# Design review: a nanobody against a bacterial esterase

Target, a bacterial esterase: MKITNHTNYIRFMEEARSDYLEQINWPYDKLEEAGVISPVVAVSCKYKKTTSYPDLIKIITSVSKVSRAKLTLSYTMTVAEELVCTAESSHCFLDDNGKIVDIKTKMPKFYQTLQQLKKEA

Starting nanobody, numbered sequentially along the chain: EVQLLESGGGEVQPGGSLRLSCAASGFTFPILLMSWYRQAPGKQREWVSTITLLGETMYAESVKGRFTISRDNAKNTLYLQMSSLRAEDTAVYYCAAVDEDVDDSLDAYYWGQGTLVTVKP

Predicted complex (target, then binder):
């Protein structure tokens, strides 16, 4: 039995974030069309139980914090409904010149969507 | 008090190399982004490169392949390795940083006083 490498959990978060943004109709392509990129600036993970390939990991993603310049997502990961990991990732928004973007001004519908999702979480 | 202190500037021949450093102190929050900007006489300050807390790097097209940004998170120190230097690289180079408190401010950058790089004709 091969135990999941810790770097795989970071990949899981990246995949979950991409899926989440697509589900809310704000995929990365749409951000890039507005001249915005969103790098990961912080990650934390708390491992509760080991997992192994090929465990089916279910990830629930939610908005934990949103501001004009930063988005924080939280992730709850389960295998067979048992909690195996909780995690967070934080993301800034940058323009083509590497400067922080105010998403409330630059992308008001995206900002409104994120604020609503934070309330529902 | 937050301080960014650049060093390593100087005179260099075309095709030469320099390594700039920026020591950050006084931050109470993690520094999410660190950047280099430069300003040539009579010109607007322009973005050079950015590195995130997690080590993701971004470069202006004019410096790609010649400059390498890096950071030492344990020392809160930013570096810029410059190679294949050209006359147009002559400028005052500024260190800039954005900490985790960016949530409430659009002018979230802290700035150093700059270090002069002169590429001789």
């Amino acid at each position: 039995m091969k135990i999941t490498n810790h770097t795989n959990y970071i990949r899981f978060m990246e995949e979950a974030r991409s899926d989440y943004l697509e589900q809310i109709n704000w995929p990365y392509d749409k951000l890039e069309e507005a001249g915005v990129i969103s790098p990961v600036v912080a990650v934390s993970c708390k491992y509760k139980k080991t997992t192994s390939y090929p465990d089916l990991i279910k990830i629930i993603t939610s908005v934990s914090k949103v501001s004009r310049a930063k988005l924080t997502l939280s992730y709850t990961m389960t295998v067979a409904e048992e909690l195996v990991c909780t995690a967070e990732s934080s993301h800034c928004f940058l323009d083509d010149n590497g400067k922080i973007v105010d998403i409330k001004t630059k992308m008001p519908k995206f900002y409104q969507t994120l604020q609503q999702l934070k309330k529902e979480a | 008090e937050v301080q960014l202190l650049e060093s390593g500037g100087g005179e260099v021949q075309p095709g030469g190399s320099l390594r700039l450093s920026c020591a950050a102190s006084g931050f109470t929050f993690p520094i999410l982004l660190m950047s280099w900007y430069r300003q040539a006489p009579g010109k607007q300050r322009e973005w050079v490169s950015t590195i995130t807390l997690l080590g993701e790097t971004m470069y202006a097209e004019s410096v790609k392949g010649r400059f390498t940004i890096s950071r030492d998170n344990a020392k809160n120190t930013l570096y810029l390795q410059m190679s294949s230097l050209r006359a147009e690289d002559t400028a005052v180079y500024y260190c800039a940083a954005v900490d985790e408190d960016v949530d409430d401010s659009l002018d979230a950058y802290y700035w150093g006083q700059g270090t002069l790089v002169t590429v001789k004709p």

All structures and changes in binding described here were computed, not measured in the lab.

## CDR3 and the target loops around Lys70 and Gly98

When glutamate in place of Asp103 and valine in place of Tyr109 were introduced into the starting nanobody, predicted binding declined sharply. Asp103 had formed salt bridges with target Lys65 and Lys70 and a hydrogen bond to Ser67. Tyr109 had bonded to the target's Gly98 backbone and lain against Lys99 and Ile100. The variant could not be placed reliably, so its contacts offered no explanation.

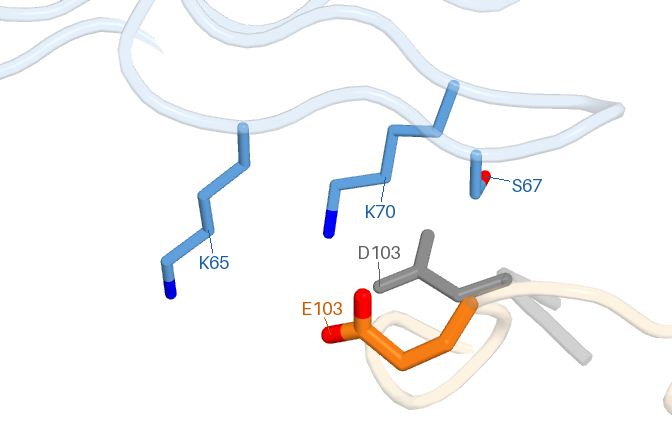
Glutamate (orange) in place of binder Asp103 (gray), with target Lys65, Ser67 and Lys70 in blue. Each close-up shows one of several predicted models, with close polar atoms joined by dashes; the text counts only contacts that most of the models share.

Lysine in place of Glu56 and isoleucine in place of Val102 gave a binder predicted to be on par with the current lead, still the starting design. Lys56 gave up a marginal contact with target Pro39 and Val40. Val102 had rested on target Ala69 and Lys70, whereas isoleucine only grazed Ala69, Cys92 and Ile100. A new backbone hydrogen bond from binder Asp103 to target Ser67 brought no net gain.

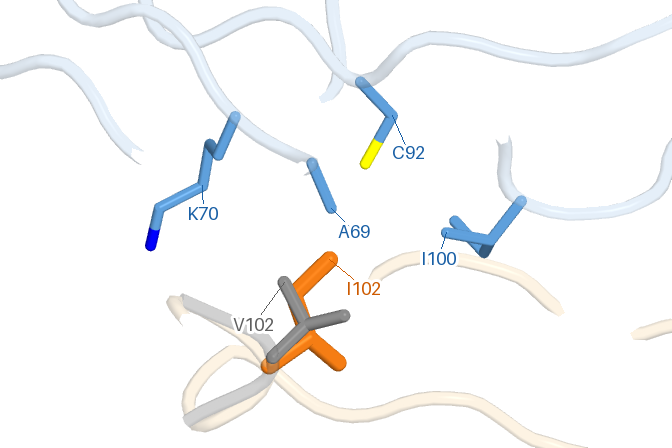
Isoleucine in place of binder Val102, with target Ala69, Lys70, Cys92 and Ile100.

For the variant with valine in place of Glu100 and arginine in place of Tyr109, modelled binding was weaker than the current lead's. Position 100 kept its backbone hydrogen bond to target Lys70, but Arg109 lost the tyrosine's bond to target Gly98 and only skimmed Lys99 and Ile100. Losing the aromatic side chain seemed the likelier cause, and new contacts from binder Thr52 and Glu56 to target Val40 did not compensate.

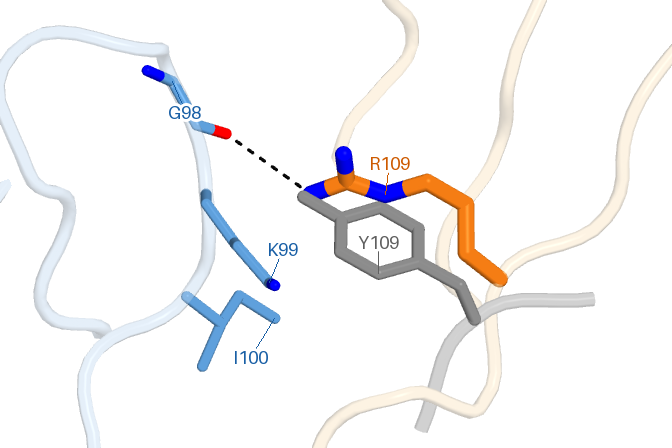
Arginine in place of binder Tyr109, with target Gly98, Lys99 and Ile100.

Asparagine in place of both Thr50 and Asp103 had an unfavorable computed effect on binding. Asn50 gained a hydrogen bond to the target's Gly98 backbone, while binder Tyr109 lost its own and Thr52 came off target Pro39. Neutral Asn103 could not keep the salt bridges and hardly reached target Ser67. Either swap could have been responsible.

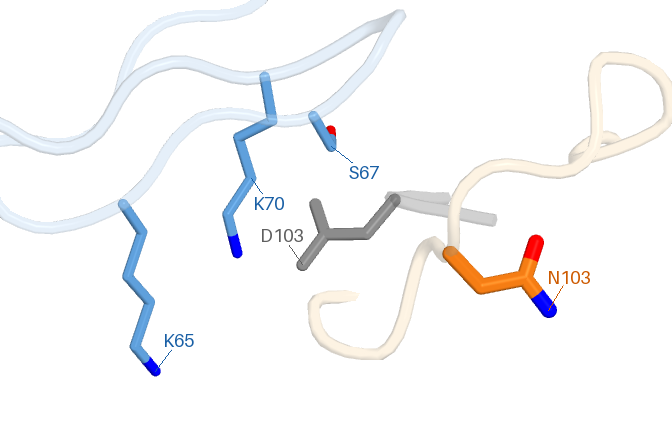
Asparagine in place of binder Asp103, with target Lys65, Ser67 and Lys70.

With isoleucine in place of Val102 as the only swap, the target was expected to be held equally tightly. Valine's packing against target Ala69 and Lys70 again gave way to glancing contacts with Ala69, Cys92 and Ile100, suggesting that this packing contributed little. The starting design remained the current lead.

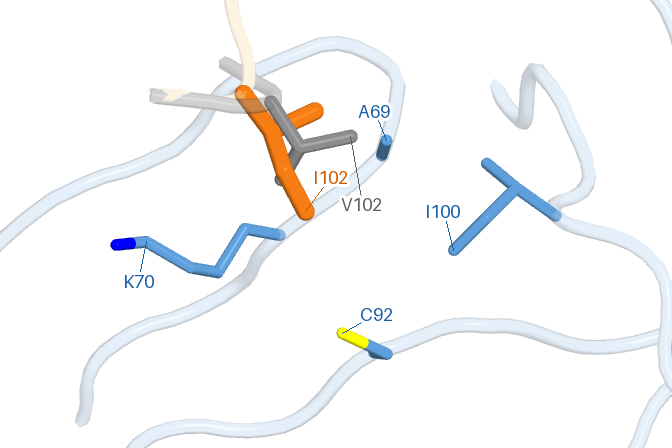
Isoleucine in place of binder Val102, shown with target Ala69, Lys70, Cys92 and Ile100.

## CDR2 at the Val41 strand and CDR3 beside Lys70

With methionine in place of Leu53 and aspartate in place of Glu56, recognition of the target was predicted to improve, and this variant became the current lead. Leu53 had only brushed target Val41, while the longer, flexible methionine settled against Ala42. Asp56 stayed at the fringe, near target Val40. Binder Tyr37 gained a hydrogen bond to the target's Gly98 backbone, although binder Leu33 and Thr52 lost their packing on target Ile100 and Pro39, respectively. Better reach to the strand may have helped, but neither swap was tested alone.

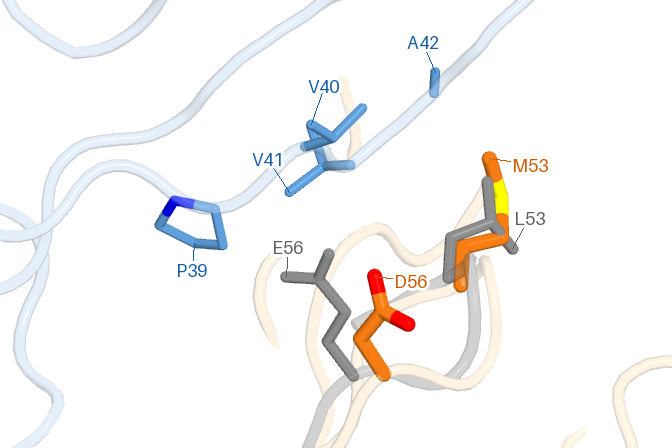
Methionine in place of binder Leu53 and aspartate in place of Glu56, with target Pro39, Val40, Val41 and Ala42.

When valine in place of Leu54 and leucine in place of Asp103 entered the current lead, predicted binding improved, and both were carried forward. Val54 covered the same target stretch as before, Val40 to Val43. Leu103 traded a salt bridge to target Lys70 and contact with Ser67 for packing against Ala69, Lys70, Cys92 and Ile100. That surface, including the lysine's carbon chain, is largely nonpolar, so burying it plausibly outweighed the lost charge pair. Binder Thr52 also gained packing on target Pro39 and Val40 and a hydrogen bond to the Val40 backbone, while binder Val102 left target Ala69.

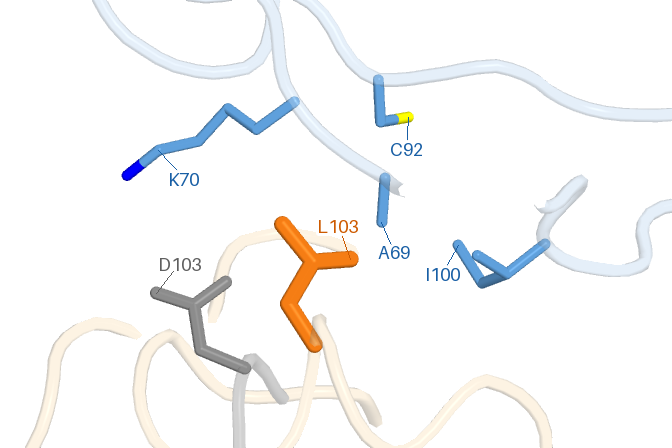
Leucine in place of binder Asp103, the old binder overlaid on the new pose, with target Ala69, Lys70, Cys92 and Ile100.

Tyrosine in place of Leu32 and valine in place of Thr52 made a binder predicted to be far poorer than the current lead. Tyr32 kept contact with target Val41 and added Ala42. Valine matches threonine's shape but lacks its hydroxyl, and the hydrogen bond to the target's Val40 backbone disappeared. Binder Asp56 lost the bond it had by then formed to that backbone, and binder Val54 and Met58 came off target Val41 and Pro39, respectively. The hydroxyl may have positioned CDR2, though the bulkier Tyr32 could also have disturbed it.

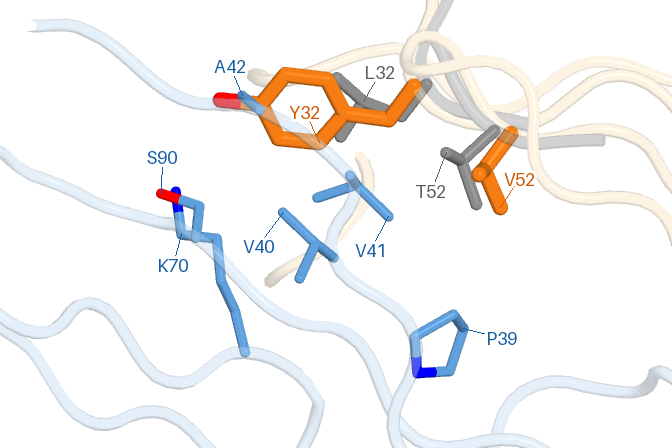
Valine in place of binder Thr52 and tyrosine in place of Leu32, with target Pro39 to Ala42, Lys70 and Ser90.

## CDR3 along the Arg68 and Ile100 loops

For the variant with leucine in place of Asp104, modelled binding was stronger, and it became the current lead. Aspartate's hydrogen bond to target Ser67 was replaced by packing against Lys70. As the only swap, it accounted for the gain, perhaps because a nonpolar side chain is easier to withdraw from water than a carboxylate.

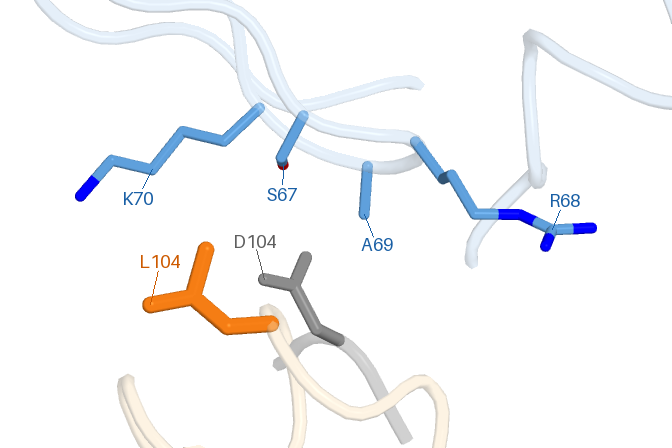
Leucine in place of binder Asp104, with target Ser67, Arg68, Ala69 and Lys70.

The computed effect of glutamine in place of Leu106 and histidine in place of Tyr109 was unfavorable. Leu106 had lain against target Arg68, Ala69 and Asp102, but polar glutamine found no lasting contact. The shorter His109 lost tyrosine's hydrogen bonds to the target backbone at Gly98 and Ile100, along with its close packing. Binder Leu103 also left target Cys92, and Leu104 left target Lys70, suggesting a wider loosening of CDR3.

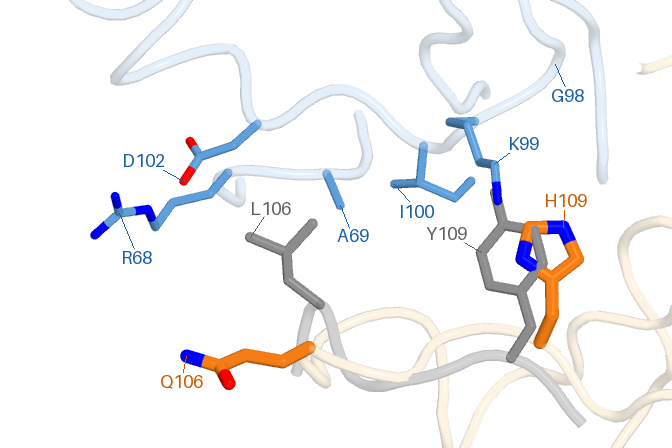
Histidine in place of binder Tyr109 and glutamine in place of Leu106, with target Arg68, Ala69, Gly98 to Ile100 and Asp102.

With isoleucine in place of Leu32 and phenylalanine in place of Leu106, the target was expected to be held about as tightly, and the current lead stayed. Ile32 sat on target Val41 as leucine had. Phe106 kept leucine's partners and added target Ile100 and Val101, while binder Asp56 gained target Pro39 and binder Leu104 lost target Lys70. The ring apparently fitted, but the broader contact brought no net benefit.

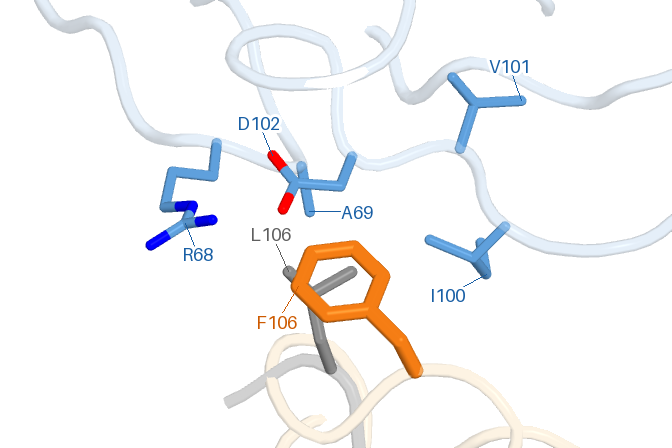
Phenylalanine in place of binder Leu106, with target Arg68, Ala69, Ile100, Val101 and Asp102.

## The Val41 strand and the Cys92 patch

With tryptophan in place of Thr52 and arginine in place of Met53, recognition was predicted to deteriorate severely. Thr52 had fitted against target Pro39, Val40 and Val41 and bonded to the Val40 backbone, whereas Met53 by now only brushed target Val41 and Ala42. No dependable binding pose emerged. Crowding by the large indole or a charge beside the nonpolar strand were possible causes, with no contacts to confirm either.

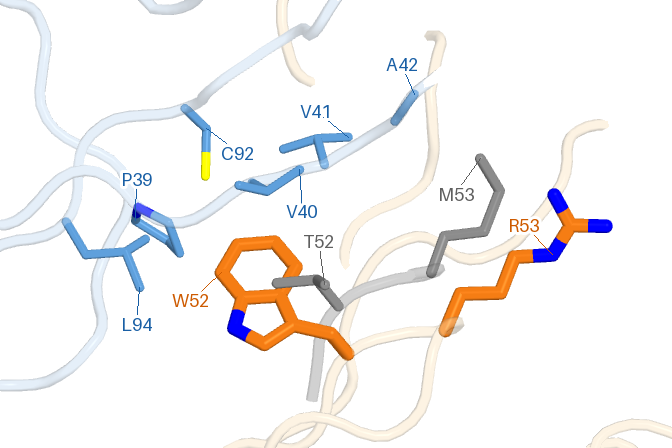
Tryptophan in place of binder Thr52 and arginine in place of Met53, with target Pro39 to Ala42, Cys92 and Leu94.

When valine in place of Met53 and asparagine in place of Leu103 were introduced, predicted binding fell far below the current lead's. Position 53 stayed peripheral. Asn103, similar to leucine in size but polar, lost target Cys92 and Ile100 and merely grazed Ser67, Ala69 and Lys70. Binder Leu104 and Leu106 also lost packing, although Val102 reached target Ile100. Poorer coverage of the nonpolar patch was the likelier explanation.

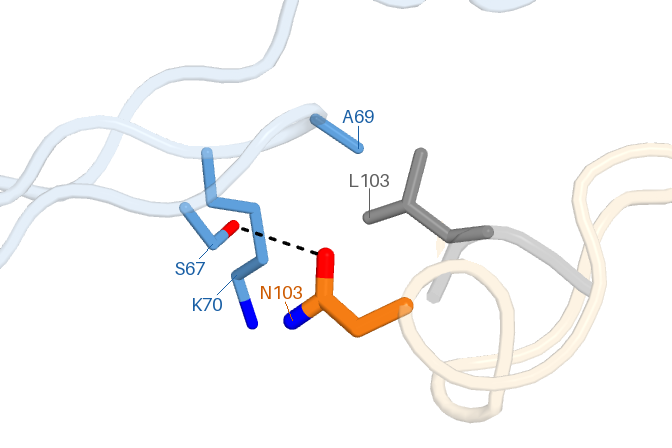
Asparagine in place of binder Leu103, the old binder overlaid on the new pose, with target Ser67, Ala69 and Lys70.

Tyrosine in place of Leu33 and aspartate in place of Leu103 yielded a binder computed to be much poorer than the current lead. Tyr33 kept target Cys92 but exchanged Ile100 for Leu94. Asp103 did not recover its earlier salt bridges or hold any other contact. Binder Leu104 lost target Lys70, and binder Tyr109 lost its packing on target Ile100, which binder Val102 picked up. This fitted a preference for a nonpolar residue at 103, though Tyr33 may have shared the blame.

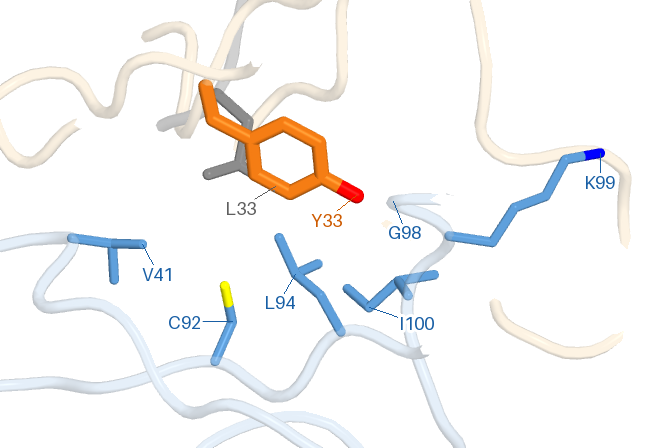
Tyrosine in place of binder Leu33, with target Val41, Cys92, Leu94 and Gly98 to Ile100.

For the variant with phenylalanine in place of Leu33 and tyrosine in place of Val54, modelled binding was far weaker than the current lead's. Both rings kept the old contacts and added more: Phe33 reached target Leu94, and Tyr54 reached target Val43 and hydrogen-bonded to its backbone. However, binder Thr52 lost its packing on target Val40 and Val41 and its bond to the Val40 backbone. The added bulk probably pushed it out of position.

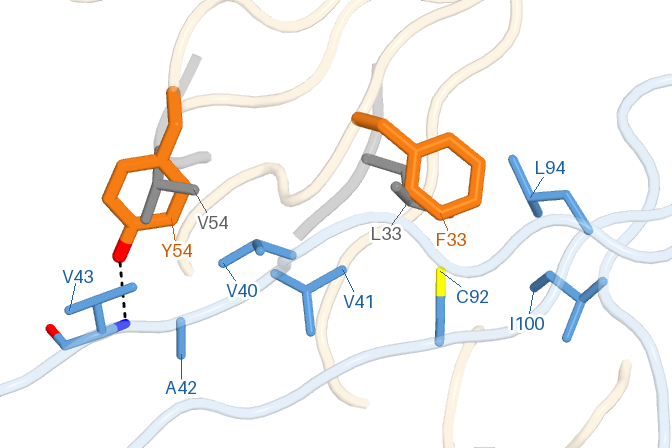
Tyrosine in place of binder Val54 and phenylalanine in place of Leu33, with target Val40 to Val43, Cys92, Leu94 and Ile100.

## The whole interface

The best design carried Met53, Val54, Asp56, Leu103 and Leu104. It was predicted to bind far better than the start, through a confidently modelled interface.

Its sequence: EVQLLESGGGEVQPGGSLRLSCAASGFTFPILLMSWYRQAPGKQREWVSTITMVGDTMYAESVKGRFTISRDNAKNTLYLQMSSLRAEDTAVYYCAAVDEDVLLSLDAYYWGQGTLVTVKP

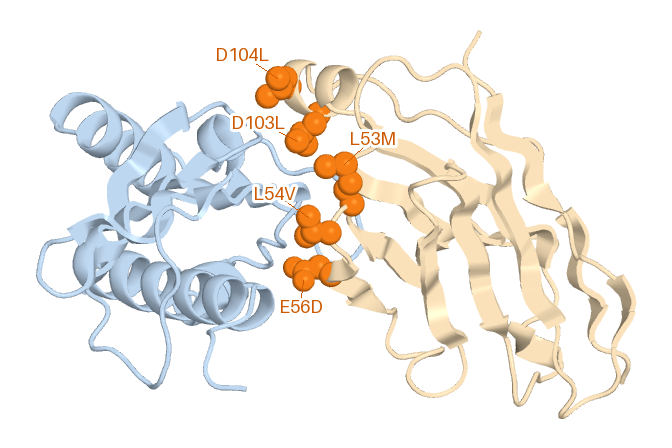
The final complex, with the target pale blue, the binder pale orange and side chains that differ from the start as orange spheres.

In CDR3, the predictions favored nonpolar side chains over acids at 103 and 104: Leu103 on target Ala69, Lys70, Cys92 and Ile100, and Leu104 beside Lys70. They accepted leucine or phenylalanine at binder position 106 and favored tyrosine at 109, which both packed against the target's Gly98 to Ile100 loop and bonded to its backbone. Framework Tyr37 and Trp47 met target Asn97 and Gly98 but were never varied.

Along the target's Val41 strand, they favored small, hydrogen-bonding threonine at binder position 52 and aliphatic residues at 32 and 54, with Leu33 against target Cys92 and Ile100.

They disfavored variants with polar residues replacing Leu103 or Leu106, aromatic rings at 33 or 54, or any tested replacement of Thr52 or Tyr109. Apart from Leu104, these preferences were inferred from paired swaps, so each position's share remained uncertain.